# Nanobody design against a PRD domain-containing protein

The target is a PRD domain-containing protein from the Bacillus cereus group.

Target sequence: MIQEKLVVLRDSNTIDESVYGYAQATISLLKNNNIIKEDDEADGFITHLAMATERQRKGEAVDPMDSLVAEQIELDPNAKQAKQQWAEIAELSPISFHENELNFLYLHIITLLSNR

Starting nanobody, numbered sequentially along the chain: EVQLVESGGGLVEAGGSLRLSCVASGLTSPSDVRAWFRQVPGQEREFVSHIIWRVGITYYADSVKGRFTISRDNAKNAMYLQMNELKPDDTAVYYCAAARDIAYSLRSEEEYDFWGQGTQVTVSS

Predicted complex (target, then binder):
Amino acid sequence: MIQEKLVVLRDSNTIDESVYGYAQATISLLKNNNIIKEDDEADGFITHLAMATERQRKGEAVDPMDSLVAEQIELDPNAKQAKQQWAEIAELSPISFHENELNFLYLHIITLLSNR
Amino acid sequence: EVQLVESGGGLVEAGGSLRLSCVASGLTSPSDVRAWFRQVPGQEREFVSHIIWRVGITYYADSVKGRFTISRDNAKNAMYLQMNELKPDDTAVYYCAAARDIAYSLRSEEEYDFWGQGTQVTVSS
Repeated sequence: MIQEKLVVLRDSNTIDESVYGYAQATISLLKNNNIIKEDDEADGFITHLAMATERQRKGEAVDPMDSLVAEQIELDPNAKQAKQQWAEIAELSPISFHENELNFLYLHIITLLSNR
Repeated sequence: EVQLVESGGGLVEAGGSLRLSCVASGLTSPSDVRAWFRQVPGQEREFVSHIIWRVGITYYADSVKGRFTISRDNAKNAMYLQMNELKPDDTAVYYCAAARDIAYSLRSEEEYDFWGQGTQVTVSS
């Protein structure tokens, strides 16, 4: 699923080789941190991350998350851990992320942490 | 294949309450989002509420906030909409919808891949 999807995205030039490599490194990081056991558990997050990274390279912006949803993210019991995990993932990135992406990335990571 | 089946619609007097149910099958994504939309004949579908299934994070349209509550029963794979303080303006066909993944604009019907058949809610004055 995710591995086949990443190959298709790269081969179609939807993402480039550096974004592909970042996605793969992120999968490995999540496994090493025991956030996931199998690659496909992170299918939604990794797909989102790859597309978000490509948006930054293209200078494309997204609208900010609705403030009421963002408030619930801040109050989620996994919010602190998700931000800590994001800090590690962001260190691997070839590019910086626009602030409007962050709550969506946190939400995806919170979803992964809730499955543990 | 993914199926969504709504129930619980009916006729109720203004100020009354109804509880809608939506039972899902075949939806296996850990990032799935489920939602209620409603439609008055001759109008576009209107977003009512969504829930991010695994984590229980919810959002409501302004028109229903404080009166409607979306909830889940994970064991039954069922989503609910508790509708209190119903008004004649709440009269519509209510639809259950689902998306496989979290998207940027979950208030837009275009982001939802799967839809139920609809259940009629009629609020009499």

Every structure and binding outcome here comes from computation, with nothing measured.

## CDR1 and CDR2 contacts

The first candidate changes the binder's S to D at position 31, in CDR1, where the serine grazes target H108 and T111. It is inferior by the score to the starting design, which remains the template. The aspartate brushes those residues plus target G44 and F45, perhaps too lightly to repay placing a charge there.

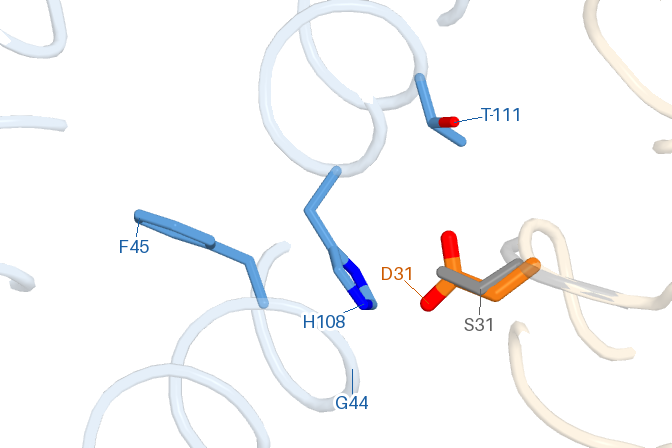
S to D at position 31 near target G44, H108 and T111, with the old side chain gray, the new one orange and target residues blue. The close-ups each come from a single predicted structure, whose polar contacts are dashed; the text counts only contacts that most of the models share.

The next edit is I to V at position 57, a CDR2 residue resting against target Q72 and I73. Predicted binding is much weaker. No reliable pose emerges, suggesting that this patch needs the reach of isoleucine's extra carbon.

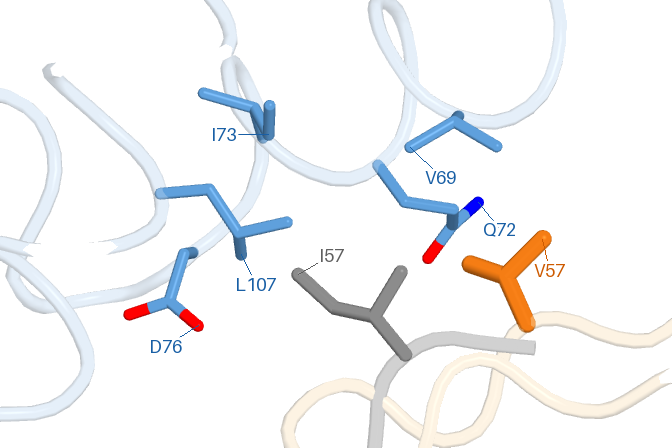
I to V at position 57, beside target Q72 and I73.

Another candidate pairs S to I at position 31, near target H108 and T111, with I to L at position 52, which leans on target L107. It is expected to be a far weaker binder. The model cannot place it with confidence, and either edit could be responsible.

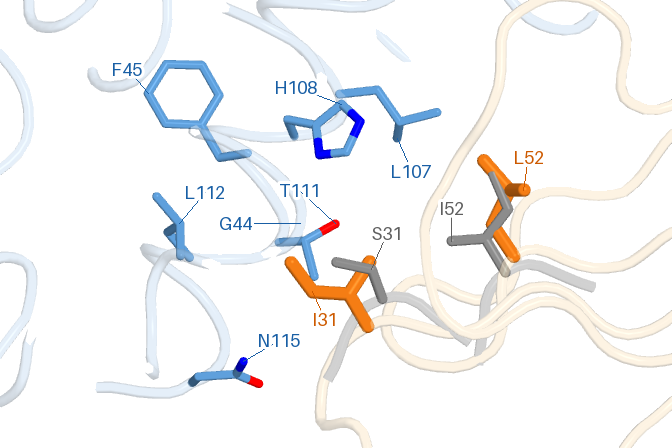
S to I at position 31 and I to L at position 52, near target L107, H108 and T111.

## CDR2 and CDR3 along the target's 104–115 stretch

Four edits come together: R to K at position 54, V to K at 55, I to R at 102 and Y to E at 104. In the template, R54 hydrogen-bonds to target N115, V55 lies against target I110 and T111, and I102 against target L107 and H108. Binder Y104 hydrogen-bonds to target H48, R55 and E101 and also contacts target V62 and F104. The candidate is far inferior by the score. Its pose is uncertain, plausibly because charges replace so much nonpolar surface.

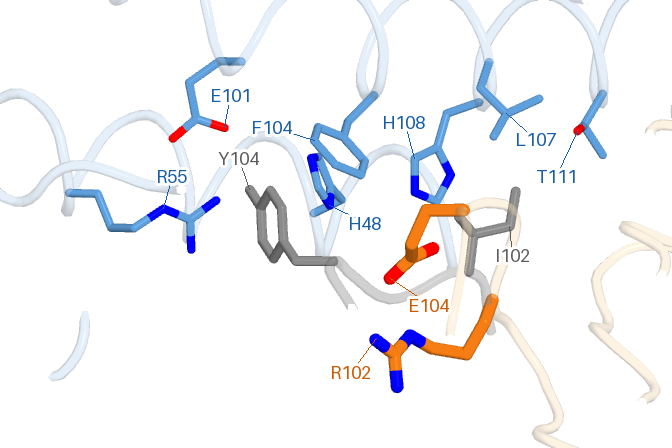
Y to E at position 104 and I to R at position 102, overlaid on the template's pose near target H48, R55, E101 and L107.

V to Q at position 55 and I to L at 102 alter the binder residues covering target I110, T111, L107 and H108. This pair is predicted to bind much more weakly. No dependable pose is found; glutamine's polarity or either residue's new shape may be the cause.

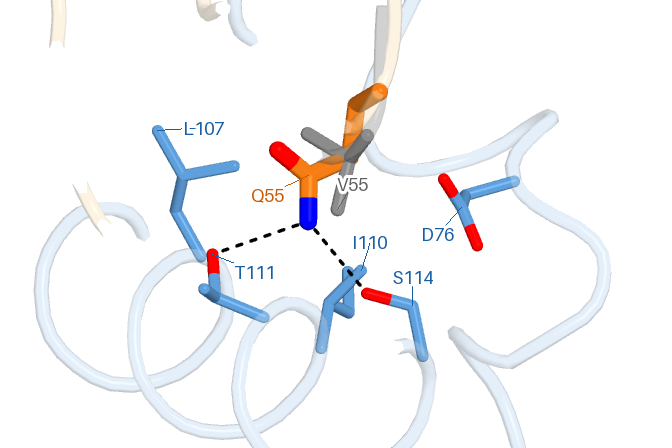
V to Q at position 55, near target I110 and T111.

V to L at position 55 changes only the contact with target I110 and T111. Predicted binding is much weaker. The model finds no convincing placement even though leucine is hydrophobic, so the site seems to favor valine's compact, branched shape.

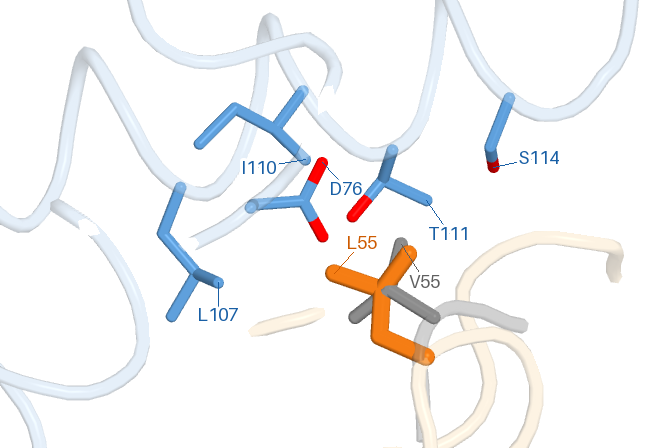
V to L at position 55, near target L107, I110 and T111.

## CDR1 and CDR3 around target G44

S to T at position 31, at the edge of target H108 and T111, accompanies D to E at 113, a CDR3 residue with no lasting target contact. The score is essentially unchanged, and the template stays. Threonine only skims target G44, H108 and T111, while binder E113 stays out of contact, as might be expected of conservative, peripheral edits.

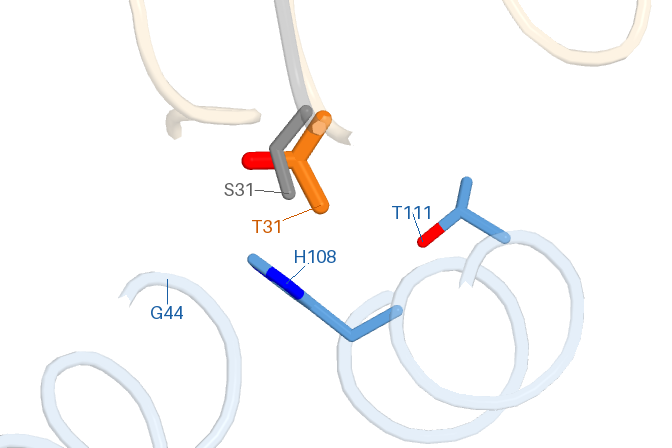
S to T at position 31, near target G44, H108 and T111.

In CDR3, D to H at position 101 joins A to S at 103. The old residues lightly touch target G44 and F104, respectively. The candidate is superior by the score and becomes the template. Binder H101 settles against target D43 and G44, S103 still just reaches target F104, and binder I102 gains a backbone hydrogen bond to target H108. Replacing an acid with a ring beside acidic D43 is a likely benefit, though neither edit is tested alone.

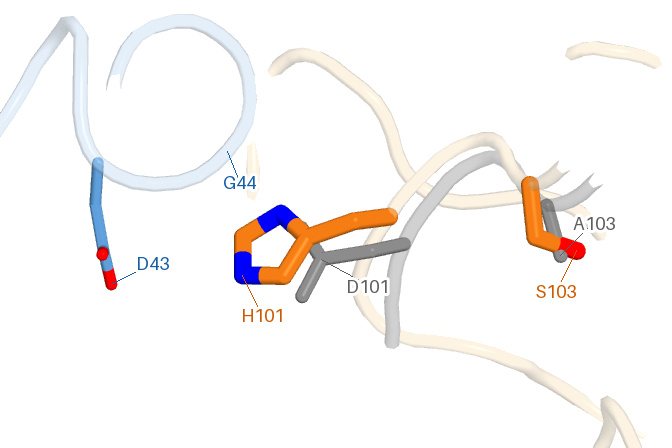
D to H at position 101 and A to S at position 103, with target D43 and G44.

The next set is S to D at position 31, R to Y at 54, I to K at 102 and R to K at 107. Binder S31 skims target G44, H108 and T111, R54 contacts target N115, I102 covers target L107 and H108, and R107 grazes target D66. A far weaker binder is expected. No trustworthy pose results. Lysine on the hydrophobic L107 patch is one suspect among the four edits.

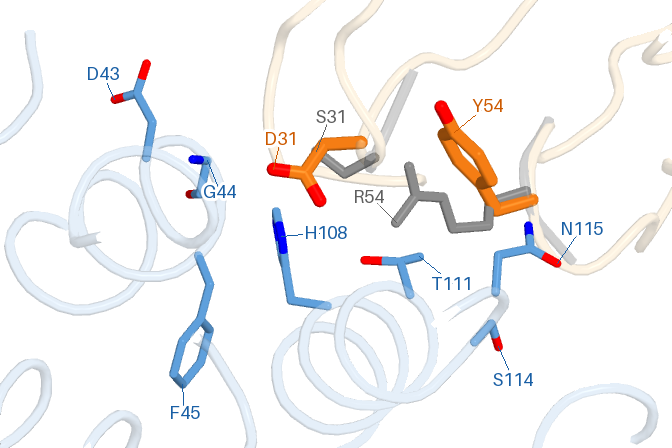
R to Y at position 54 and S to D at position 31, overlaid on the template's pose near target H108, T111 and N115.

S to D at position 31 is now tried alone on this template, where the serine lightly meets target G44, H108 and T111. Predicted binding is stronger, and the edit is kept. D31 sits against target T111, although binder I102 loses its backbone hydrogen bond to target H108. The same edit was unfavorable in the starting design, so context matters: with binder D101 gone, the new aspartate may escape repulsion from another acid near target G44.

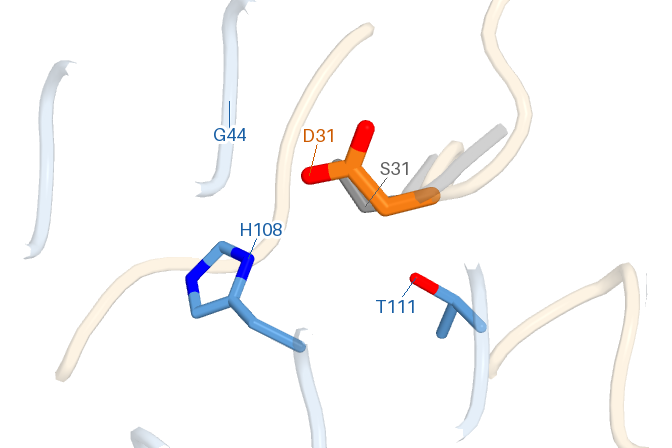
S to D at position 31, with target G44, H108 and T111.

## The rim near target E41 and N115

P to N at position 30 replaces a CDR1 proline that brushes target E41, T111 and N115. The candidate is predicted to bind more tightly and takes over as the template. The asparagine hydrogen-bonds to the backbone of target E41, something proline cannot do, which may explain the gain.

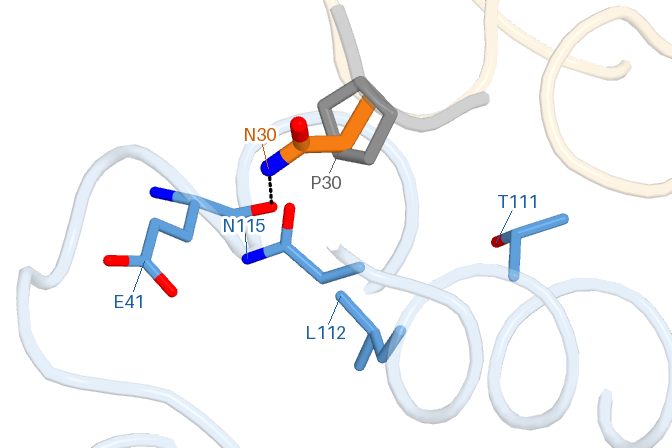
P to N at position 30, near target E41, T111 and N115.

N to P at position 30 comes with R to N at 54, G to N at 56 and S to N at 105. Beforehand, binder N30 bonds to target E41, R54 rests on target S114, G56 grazes target Q72, and S105 has no stable contact. This candidate is superior by the score, and all four edits carry forward. P30 now lies against target L112 and N115, more closely than before. Binder N54 skims target S114 and N115, N56 skims Q72, and N105 stays clear. Better seating of the proline may offset the lost hydrogen bond, but no single edit can be credited.

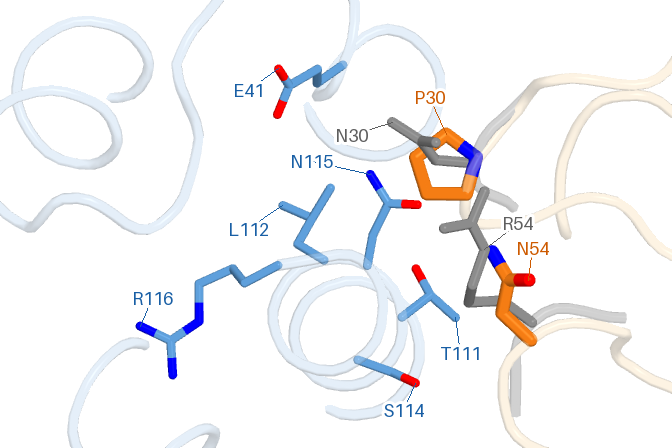
N to P at position 30 and R to N at position 54, near target E41, L112, S114 and N115.

## The hydrophobic center and its flanks

I to L at position 52 alters the binder residue lying on target L107. The candidate is expected to be a much weaker binder. Leucine still lies on L107, so the contacts do not explain the drop; isoleucine's branching near the backbone may help shape CDR2. This edit might also account for the earlier result when it was paired with isoleucine at 31.

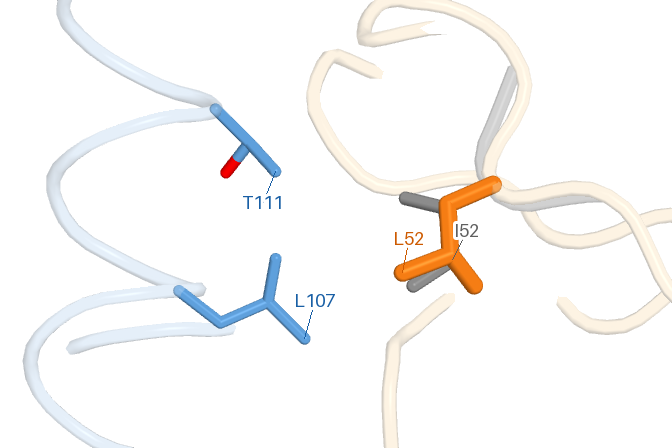
I to L at position 52, near target L107 and T111.

Another candidate combines D to N at position 31, Y to L at 59, H to N at 101 and Y to D at 104. Binder D31 contacts target T111, and H101 contacts target D43 and G44. Y59 hydrogen-bonds to target D66 while covering L68 and V69, and Y104 bonds to target H48, R55 and E101. Predicted binding is weaker, so the template stands.

Binder D104 forms a salt bridge with target R55, N101 bonds to the target's G44 backbone, I102 regains its bond to target H108, and K65 reaches target L68. However, the hydrogen bonds of both tyrosines vanish, N31 makes only glancing contact, binder P30 leaves target L112 and N115, and V55 leaves target I110. The new polar contacts apparently cannot make up for these losses.

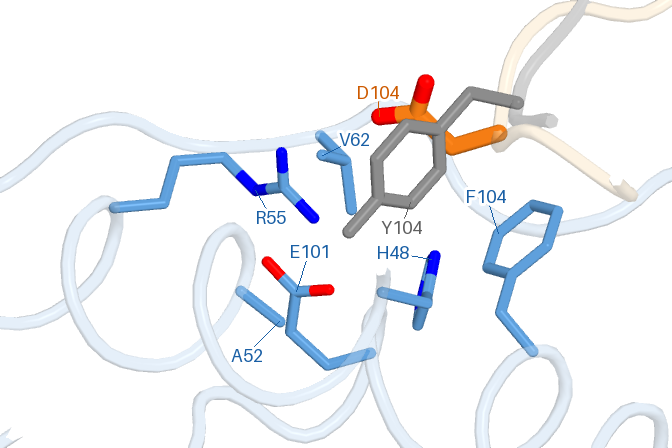
Y to D at position 104, among target H48, R55, V62, E101 and F104.

Next come D to S at position 31, V to S at 55, N to K at 56 and R to K at 107. Binder D31 and V55 press on target T111, V55 also on I110, and N56 grazes target Q72; R107 has no persistent contact. The result is far inferior by the score. Both serines touch only lightly, neither lysine engages, and binder P30 loses target L112. Binder N54 gains a hydrogen bond to target N115 and I102 reaches target T111, but losing valine's hydrophobic fit probably outweighs this.

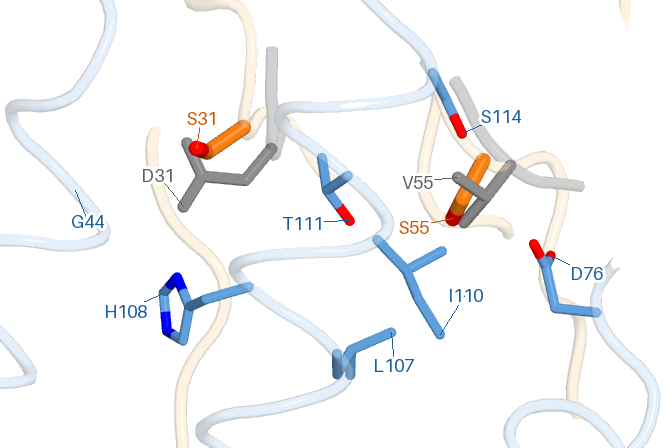
V to S at position 55 and D to S at position 31, near target G44, I110 and T111.

I to M at position 52 revisits the contact with target L107. It is predicted to bind more weakly and is dropped. Methionine keeps that contact, but binder P30 loses target L112. Like leucine, methionine lacks a branch next to the backbone, so it may seat the loop differently.

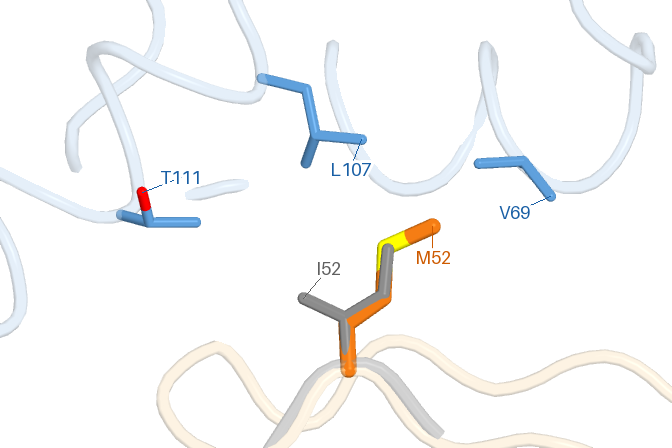
I to M at position 52, near target V69, L107 and T111.

P to Y at position 30 is paired with Y to K at 59. The proline rests on target L112 and N115, and the tyrosine spans target D66, L68 and V69. Predicted binding is much weaker, leaving the template unchanged. Binder Y30 adds contacts with target E41, A42 and T111 and bonds to the target's F45 backbone. K59 still touches target D66 and V69 but loses the hydrogen bond and L68. That loss may dominate, although the bulk of Y30 could also contribute.

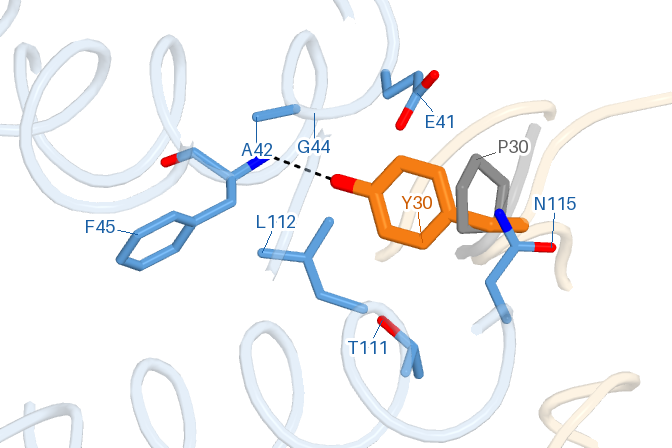
P to Y at position 30, near target E41, F45, L112 and N115.

## What the target favors

The best design is the template reached when proline returns to position 30. It differs from the start by S to D at 31, R to N at 54, G to N at 56, D to H at 101, A to S at 103 and S to N at 105. It is predicted to bind far more tightly than the start, with a confidently modelled interface.

Best design: EVQLVESGGGLVEAGGSLRLSCVASGLTSPDDVRAWFRQVPGQEREFVSHIIWNVNITYYADSVKGRFTISRDNAKNAMYLQMNELKPDDTAVYYCAAARHISYNLRSEEEYDFWGQGTQVTVSS

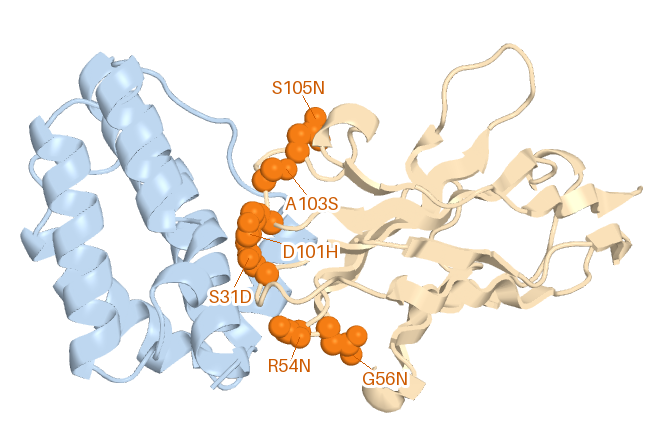
The final complex, with the target pale blue, the binder pale orange and side chains that differ from the start as orange spheres.

The predictions favor a center of branched hydrophobic binder residues: I52 on target L107, V55 on target I110 and T111, I57 on target Q72 and I73, and I102 on target L107 and H108. Binder T58 adds a backbone hydrogen bond to target Q72. They also favor keeping two tyrosines that combine ring packing with hydrogen bonds, Y59 at target D66 and Y104 among target H48, R55 and E101. Positions 59, 102 and 104 are only changed alongside others, so their individual requirements are less certain.

The rim is more adaptable. The predictions favor binder H101 beside target D43, together with S103, and in that setting D31 against target T111. Position 30 accepts asparagine bonding to target E41 or proline against target L112, depending on the other edits. They disfavor even conservative swaps at binder positions 52, 55 and 57, charges in the hydrophobic center, and giving up either tyrosine for extra contacts elsewhere.